The target was a bacterial PilZ domain-containing protein. The site addressed by the binder, a 115-residue nanobody, lay mostly on beta strands and combined nonpolar side chains with several arginines.

Target sequence: MHMTSKAAEAEMSSGDPAAYANRRADERVTAKFAVRFTQAEDAARALRVFSINVSAGGLCLRTRKAYDVGAQVRLSMDIEGEQFDLTGVVAWVRDEQEAIGVRFTDVSDDDRVRLHNVVERIKR

Starting nanobody sequence: QLQLVESGGGLVQAGGSMRLSCAASRNIDGYEMGWHRQAPGKQRELVAKILMDLPAYADSVKGRFTISRDNTKNTVYLQMNSLKVEDTAVYYCAAEDLWGPGYYWGQGTQVTVSS

Backbone model:
């Protein structure tokens, strides 16, 4: 159980709602699919894990392995019949809940559209 | 900015039950939501938190309190059973943005447990 309060976390430094809203524009949907997940520094050891949810900008994974926030990763997965090969960064870790969040990085325009479309199909 | 508004507090006799609600001004999917409390003369402490559908509790409330969330209503609940005088506090809803820097607090709701 994570007992530490983050009550003293920094206020957002910007008053620009549009900038903040853009980081939060993508709705997340519950979806369980297999993900081949590889840390960049350990490319020889791919792991098969399962998603908890997904959005156009990232996903949550169920895993018992320890990861550092900021770790660069590669993801390979089939979502609703579409194959995705993406890179990402570990955005958050919750060891007790055995979950991590991965933010996608360097997403091509084509992959961005495809991600948005598969997420919308799951939402129906 | 995410705004949080607590409701449901009040006066209750020891052994009783009470449910707190926290309404968020927008979608809470992507936040770890939580309840904290601050008793007179004490520091604010975590009571319960919920990551998606995975709750976690402080030892002092485990088995008596239940946190839940309803993303369709942008609302988080704290069901408090078997209340004790020691549970008397101002209860605050909190939201931690898992994907950015934001951490947000409500204004709090008073819970008073009388013997």
């Amino acid at each position: 159980m994570h007992m530490t309060s983050k009550a003293a976390e920094a206020e957002m430094s910007s008053g620009d709602p549009a900038a903040y809203a853009n980081r939060r524009a993508d709705e997340r949907v519950t979806a369980k699919f297999a993900v081949r997940f590889t840390q960049a520094e350990d490319a020889a050891r791919a792991l098969r894990v399962f998603s908890i949810n997904v959005s156009a900008g990232g996903l949550c994974l169920r895993t018992r392995k320890a990861y550092d926030v900021g770790a660069q990763v590669r993801l390979s997965m089939d979502i609703e019949g579409e194959q995705f090969d993406l890179t990402g960064v570990v955005a958050w870790v919750r060891d007790e809940q055995e979950a991590i969040g991965v933010r996608f990085t360097d997403v091509s325009d084509d992959d961005r559209v495809r991600l948005h479309n598969v997420v919308e199909r799951i939402k129906r | 900015q995410l705004q949080l508004v607590e409701s449901g507090g009040g006066l209750v006799q020891a052994g009783g039950s009470m449910r707190l609600s926290c309404a968020a001004s927008r979608n809470i999917d992507g936040y770890e939501m939580g309840w904290h409390r601050q008793a007179p003369g004490k520091q604010r402490e975590l009571v319960a938190k919920i990551l998606m559908d995975l709750p976690a509790y402080a030892d002092s409330v485990k088995g008596r309190f239940t946190i839940s969330r309803d993303n369709t209503k942008n609302t988080v609940y704290l069901q408090m059973n078997s209340l004790k005088v020691e549970d008397t506090a101002v209860y605050y809803c909190a939201a931690e943005d898992l994907w950015g820097p934001g951490y947000y607090w409500g204004q709090g709701t008073q819970v008073t447990v009388s013997s």

Residues are numbered sequentially along each chain, without an antibody numbering scheme. All structures and effects on binding described here were computed, and none was measured.

In the starting model, the binder's CDR3 placed W99 against target R28, A91, W92 and the G101 to R103 stretch, and L98 against target W92. From CDR2, L51 touched target W92, R94 and Q97, M52 touched target I52 and C60, and L54 touched target Q97. Binder E32 and E96 both formed salt bridges with target R94. Each mutant was made from, and compared with, the best design up to that point, called the reference.

## Mutant 1: P101->I + Y103->W

Both substitutions lay in the binder's CDR3, where P101 grazed target Y20 and R23 and Y103 made no lasting contact. Predicted binding was reduced, and the starting design remained the reference. The mutant could not be placed reliably on the target, so its contacts were unknown. Losing the proline may have loosened the loop, but the effects of the two substitutions could not be separated.

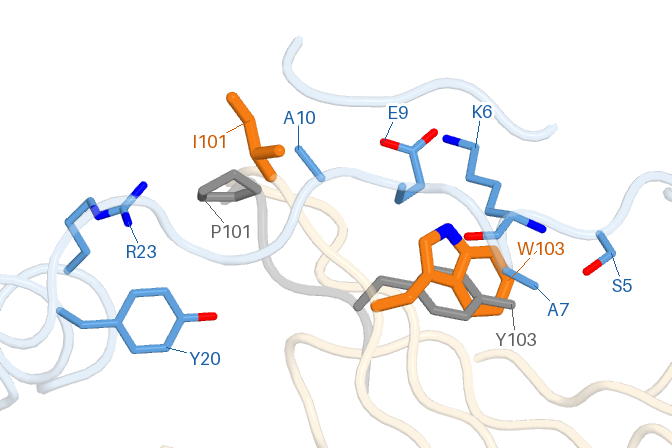
P101->I + Y103->W overlaid on the reference pose near target Y20 and R23, with old side chains in gray, new ones in orange and target residues in blue. Only one of the repeated predictions is pictured each time, with dashes for its possible hydrogen bonds; the text counts only contacts that most of the models share.

## Mutant 2: G30->P + W99->F

Binder G30, in CDR1, made only glancing contact with target R28. W99 lay across the strand surface around target W92, and its backbone formed a hydrogen bond with target R103. The modelled interaction became much weaker, and no dependable pose emerged. Proline restricts a backbone that glycine leaves free, and phenylalanine covers less surface than tryptophan, so either substitution could have contributed.

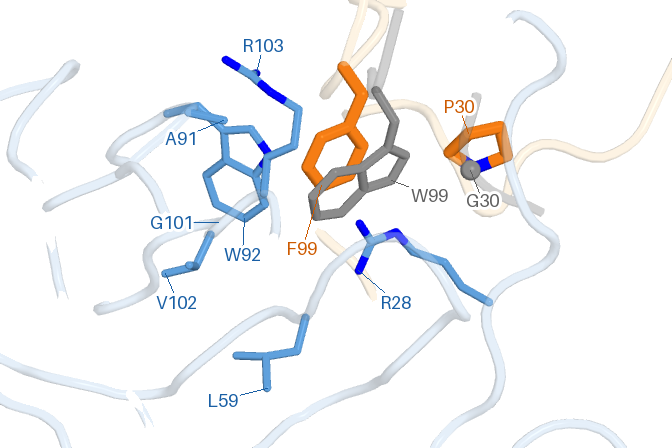
G30->P + W99->F shown with target R28, A91, W92 and R103.

## Mutant 3: D29->E

In CDR1, binder D29 was hydrogen-bonded to the backbone of target R28. Lengthening it by one methylene group left predicted binding essentially unchanged, and the substitution was not kept. E29 only brushed target E27 and R28, but the pose shifted, giving binder K49 a salt bridge with target E96 and bringing binder L54 against target R62. These gains may have offset the lost hydrogen bond.

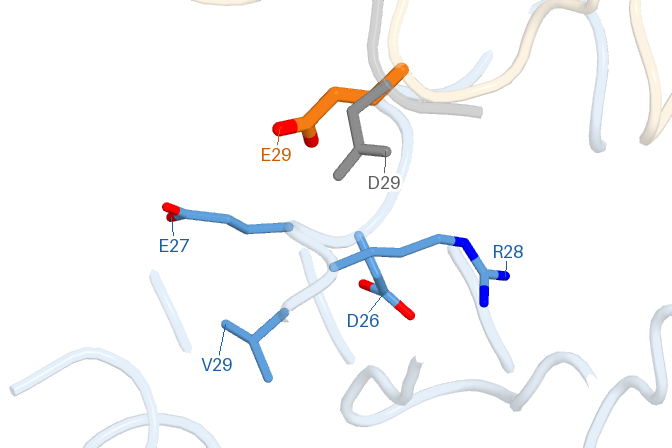
D29->E beside target D26, E27, R28 and V29.

## Mutant 4: Y57->I + W99->Q

This pair replaced binder Y57, a CDR2 residue with no persistent target contact, and W99, whose indole rested on target W92 and its neighbours. Predicted binding fell sharply. Although the model gave no trustworthy arrangement, a plausible cause was that flexible, polar glutamine could not replace a broad aromatic face. A contribution from position 57 could not be excluded.

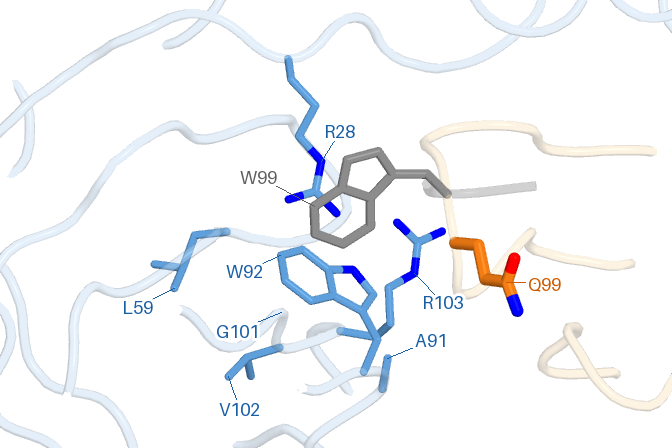
The W99->Q substitution among target R28, A91, W92 and G101 to R103.

## Mutant 5: R26->S

Binder R26, in CDR1, had no stable partner on the target. With serine in its place, the modelled interaction was weaker and the pose uncertain. The contacts did not explain this loss.

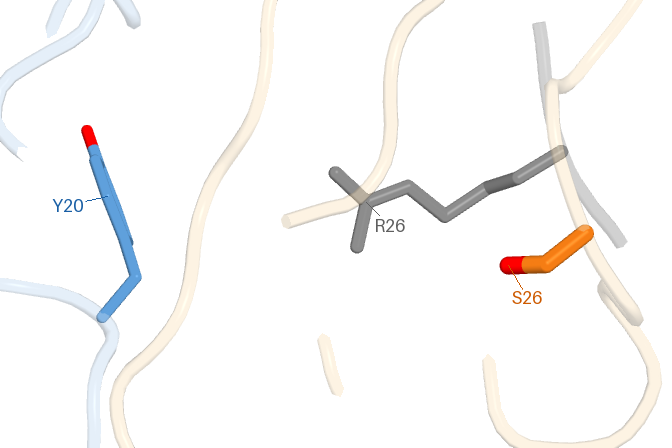
R26->S shown with target Y20.

## Mutant 6: Y57->M

Here binder Y57, which did not consistently touch the target, was changed alone to methionine. Predicted binding was reduced, and the complex was not modelled with confidence. Again the contacts offered no explanation, although the tyrosine may have supported the conformation of CDR2.

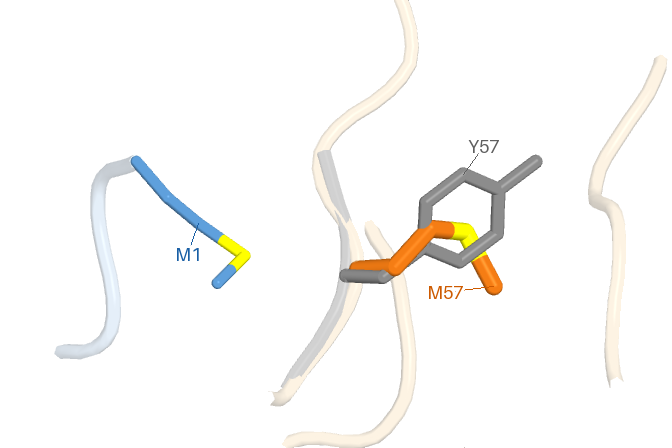
Y57->M overlaid on the reference pose, with target M1 drawn.

## Mutant 7: W99->F

Phenylalanine replaced binder W99 on the patch formed by target R28, A91, W92 and G101 to R103, this time with G30 intact. The result was a weaker modelled interaction, with no well-defined pose. An aromatic ring alone was apparently insufficient, perhaps because the patch required the full breadth of the indole. The loss was smaller than in mutant 2, suggesting that G30->P had carried an additional cost there.

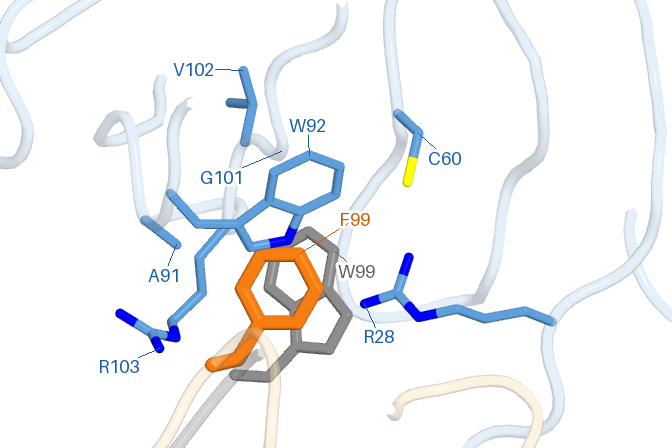
W99->F overlaid on the reference pose among target R28, C60, A91, W92 and R103.

## Mutant 8: M52->R

Binder M52 extended from CDR2 to target I52 and C60. Arginine at this position greatly reduced predicted binding and left the binder's placement unresolved. The substitution probably forced a strongly hydrated, charged group onto a nonpolar patch, where nearby target R62 could also have repelled it.

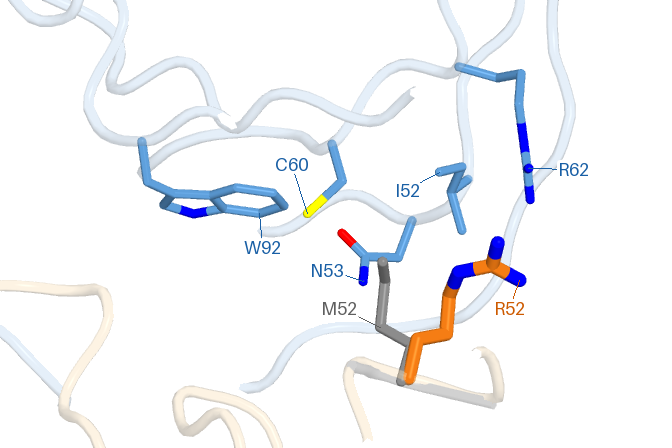
M52->R overlaid on the reference pose near target I52, C60, R62 and W92.

## Mutant 9: E32->R

This substitution reversed the charge of binder E32, the CDR1 salt-bridge partner of target R94. The modelled interaction was far weaker. No reliable structure was obtained, but the simplest interpretation was that an attractive ion pair had given way to repulsion between arginines.

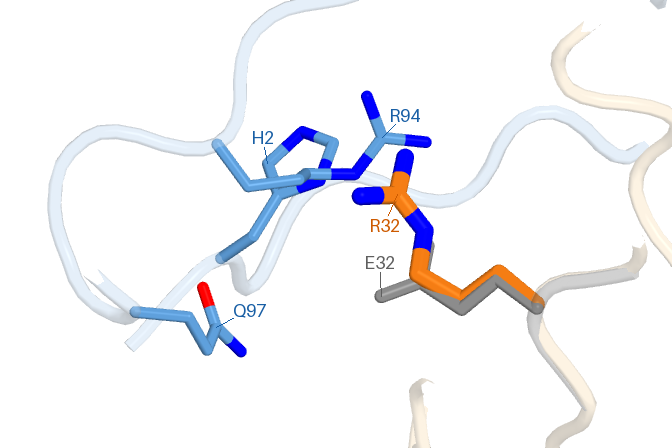
E32->R overlaid on the reference pose beside target R94 and Q97.

## Mutant 10: D29->T + G30->A

These adjacent binder residues both met target R28, D29 through a hydrogen bond to its backbone and G30 only marginally. Replacing them together reduced predicted binding, so the starting design was still the reference. The new contacts could not be assigned. Removal of a negative charge near an arginine and loss of glycine's flexibility were both possible causes.

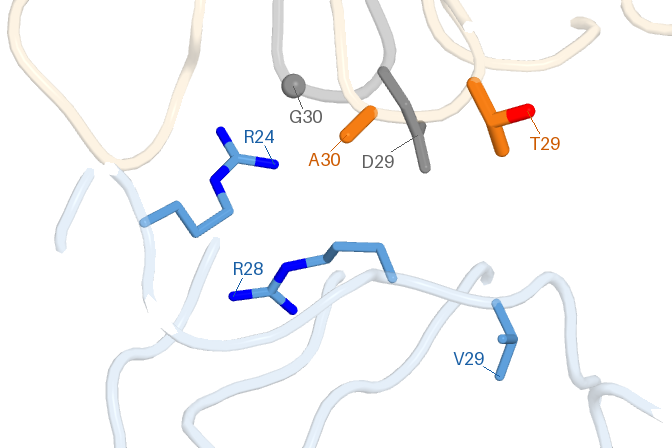
D29->T + G30->A shown with target R24, R28 and V29.

## Mutant 11: Y57->V + W99->Q

Valine replaced binder Y57, which lacked a regular target contact, while glutamine replaced W99 on the surface around target W92. A large drop in predicted binding followed, and the pose was indeterminate. The resemblance to mutant 4 pointed toward the shared loss of tryptophan, although glutamine was not examined alone and mutant 6 had shown that position 57 was also sensitive.

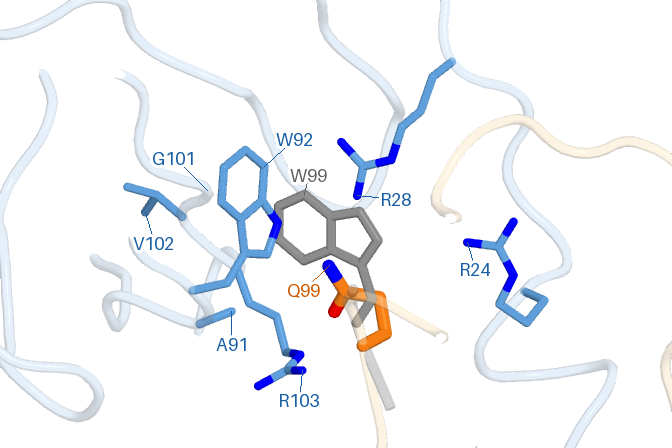
W99->Q overlaid on the reference pose among target R28, A91, W92 and R103.

## Mutant 12: M52->F

Binder M52, in contact with target I52 and C60, was exchanged for phenylalanine. Predicted binding improved, and this mutant became the reference.

F52 retained the contact with target C60 and reached target W92 in place of I52. The pose also shifted, so that binder E32 gained a hydrogen bond to target Q97, binder L54 met target R62, and binder A56 met target E96. A rigid, nonpolar ring probably fitted the surface between the cysteine and tryptophan better than flexible methionine did, a reading consistent with the poor result for arginine. The contacts gained elsewhere may have supplied part of the benefit.

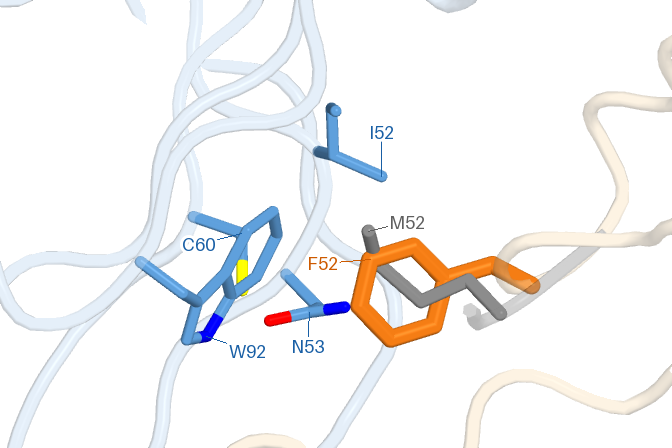
M52->F beside target I52, N53, C60 and W92.

## Mutant 13: L98->E

In the reference carrying F52, binder L98 in CDR3 leaned on target W92. Glutamate here made the modelled interaction much weaker and was not retained. No credible pose was found. Despite the arginines around the site, a carboxylate was probably a poor cover for the tryptophan, since it would sacrifice hydrophobic contact and be costly to remove from water.

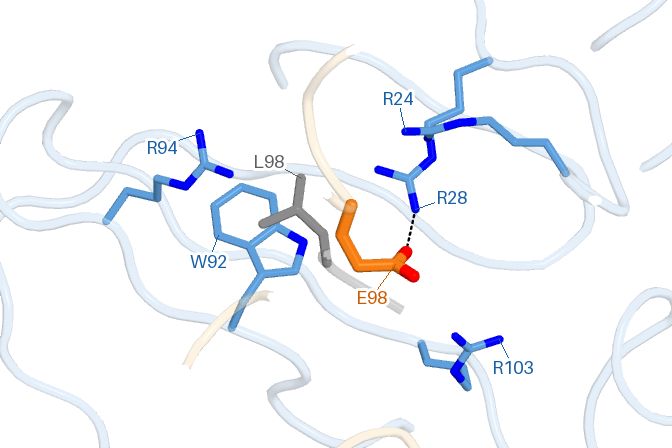
L98->E shown with target W92 and the arginines R24, R28, R94 and R103.

## Mutant 14: G30->D

Binder G30 had no sustained target contact in the F52 reference. Introducing aspartate strengthened the modelled interaction, and D30 was carried forward with F52 in a new reference.

The added carboxylate formed a salt bridge with target R28, the likely source of the gain. Glycine was therefore not essential at this position, and the proline and alanine in earlier double mutants had offered no such pairing. Comparison with L98->E suggested that an acid helped where it could reach an arginine without displacing a nonpolar contact.

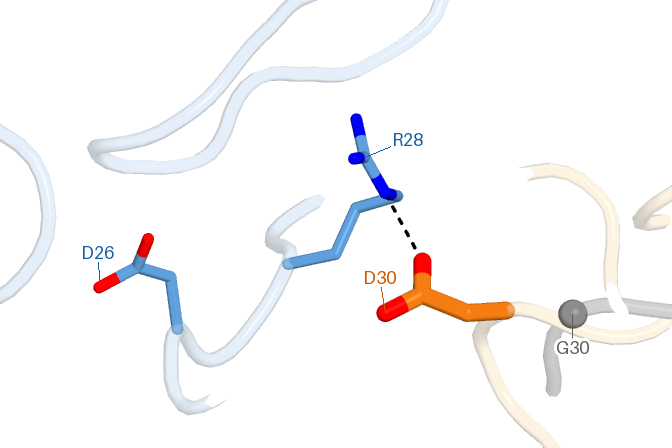
G30->D beside target D26 and R28.

## Mutant 15: F52->Y + G100->Q

In this reference, binder F52 lay against target N53, C60 and W92, while G100 in CDR3 had no settled contact. Together, the substitutions greatly improved predicted binding, and both passed into the reference.

Y52 touched target R28, C60 and W92, whereas Q100 found no consistent partner. As the pose shifted, binder K49 gained a salt bridge with target E96, and binder W99 lost a contact with target C60. Tyrosine may have preserved the aromatic packing while presenting a polar edge better suited to the neighbouring arginine. Glutamine could also have acted indirectly, by restricting the CDR3 backbone next to W99. Neither substitution was made alone, so the gain could be assigned only to the pair.

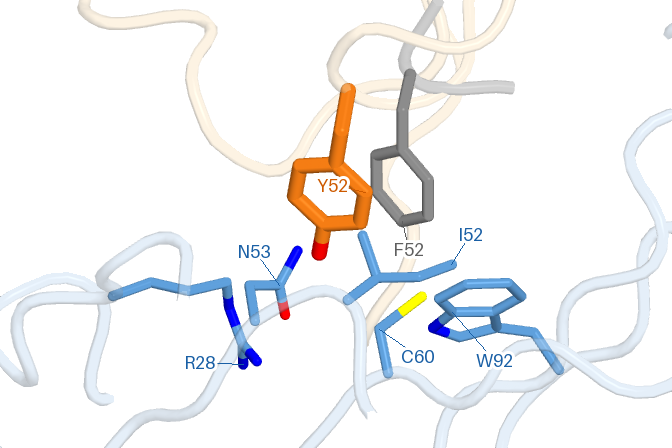
The F52->Y substitution among target R28, I52, N53, C60 and W92.

## Mutant 16: W99->F

With D30, Y52 and Q100 in place, binder W99 still covered target R28, A91, W92 and G101 to R103. Changing it to phenylalanine strongly reduced predicted binding, and tryptophan was kept.

In a shifted pose, F99 preserved the backbone hydrogen bond to target R103 and the packing against R28, A91, W92 and R103, but it no longer reached G101 or V102. The smaller ring apparently left part of the strand uncovered, which would also account for the milder loss in mutant 7.

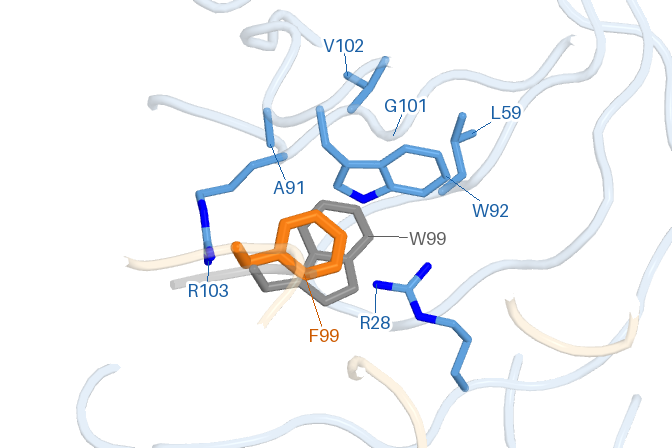
W99->F shown with target R28, A91, W92, G101, V102 and R103.

## The resulting interface

The best design overall was mutant 15, which differed from the start by G30->D + M52->Y + G100->Q. Its predicted binding was much stronger than that of the starting nanobody, and its interface was modelled with confidence.

Final nanobody sequence: QLQLVESGGGLVQAGGSMRLSCAASRNIDDYEMGWHRQAPGKQRELVAKILYDLPAYADSVKGRFTISRDNTKNTVYLQMNSLKVEDTAVYYCAAEDLWQPGYYWGQGTQVTVSS

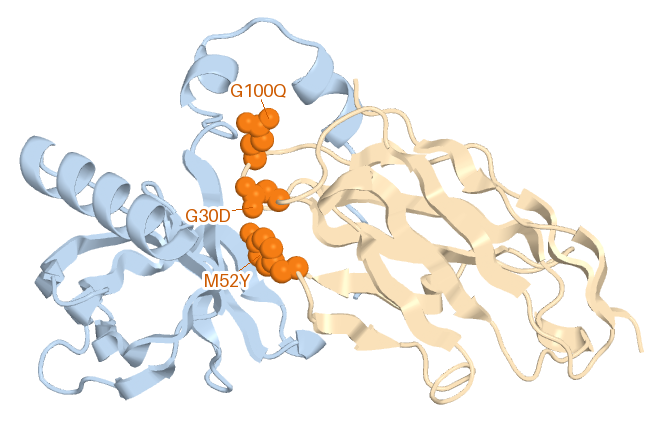
The whole final complex, with the target in pale blue, the binder in pale orange and the side chains that differ from the start as orange spheres.

The predictions favored a nonpolar and aromatic core built around target W92. Binder position 99 called for tryptophan, broad enough to reach target G101 and V102. Position 52 did best with an aromatic ring against target C60 and W92, either phenylalanine or, in the best design, tyrosine accompanied by Q100. Binder L98 and L51 completed this core, with L54 alongside on target Q97, although L51 and L54 were never varied.

Around the core, the favored design matched the target's charges: binder D30 paired with target R28, binder E32 and E96 with target R94, and binder K49 with target E96. Of these binder positions, only 30 and 32 were tested directly.

The predictions argued against a smaller side chain at binder position 99, a charge at the packing positions 52 and 98, and a positive residue facing target R94. They also counselled care with binder R26, Y57 and the P101 and Y103 pair, where substitutions reduced predicted binding even though the original residues made little or no contact with the target.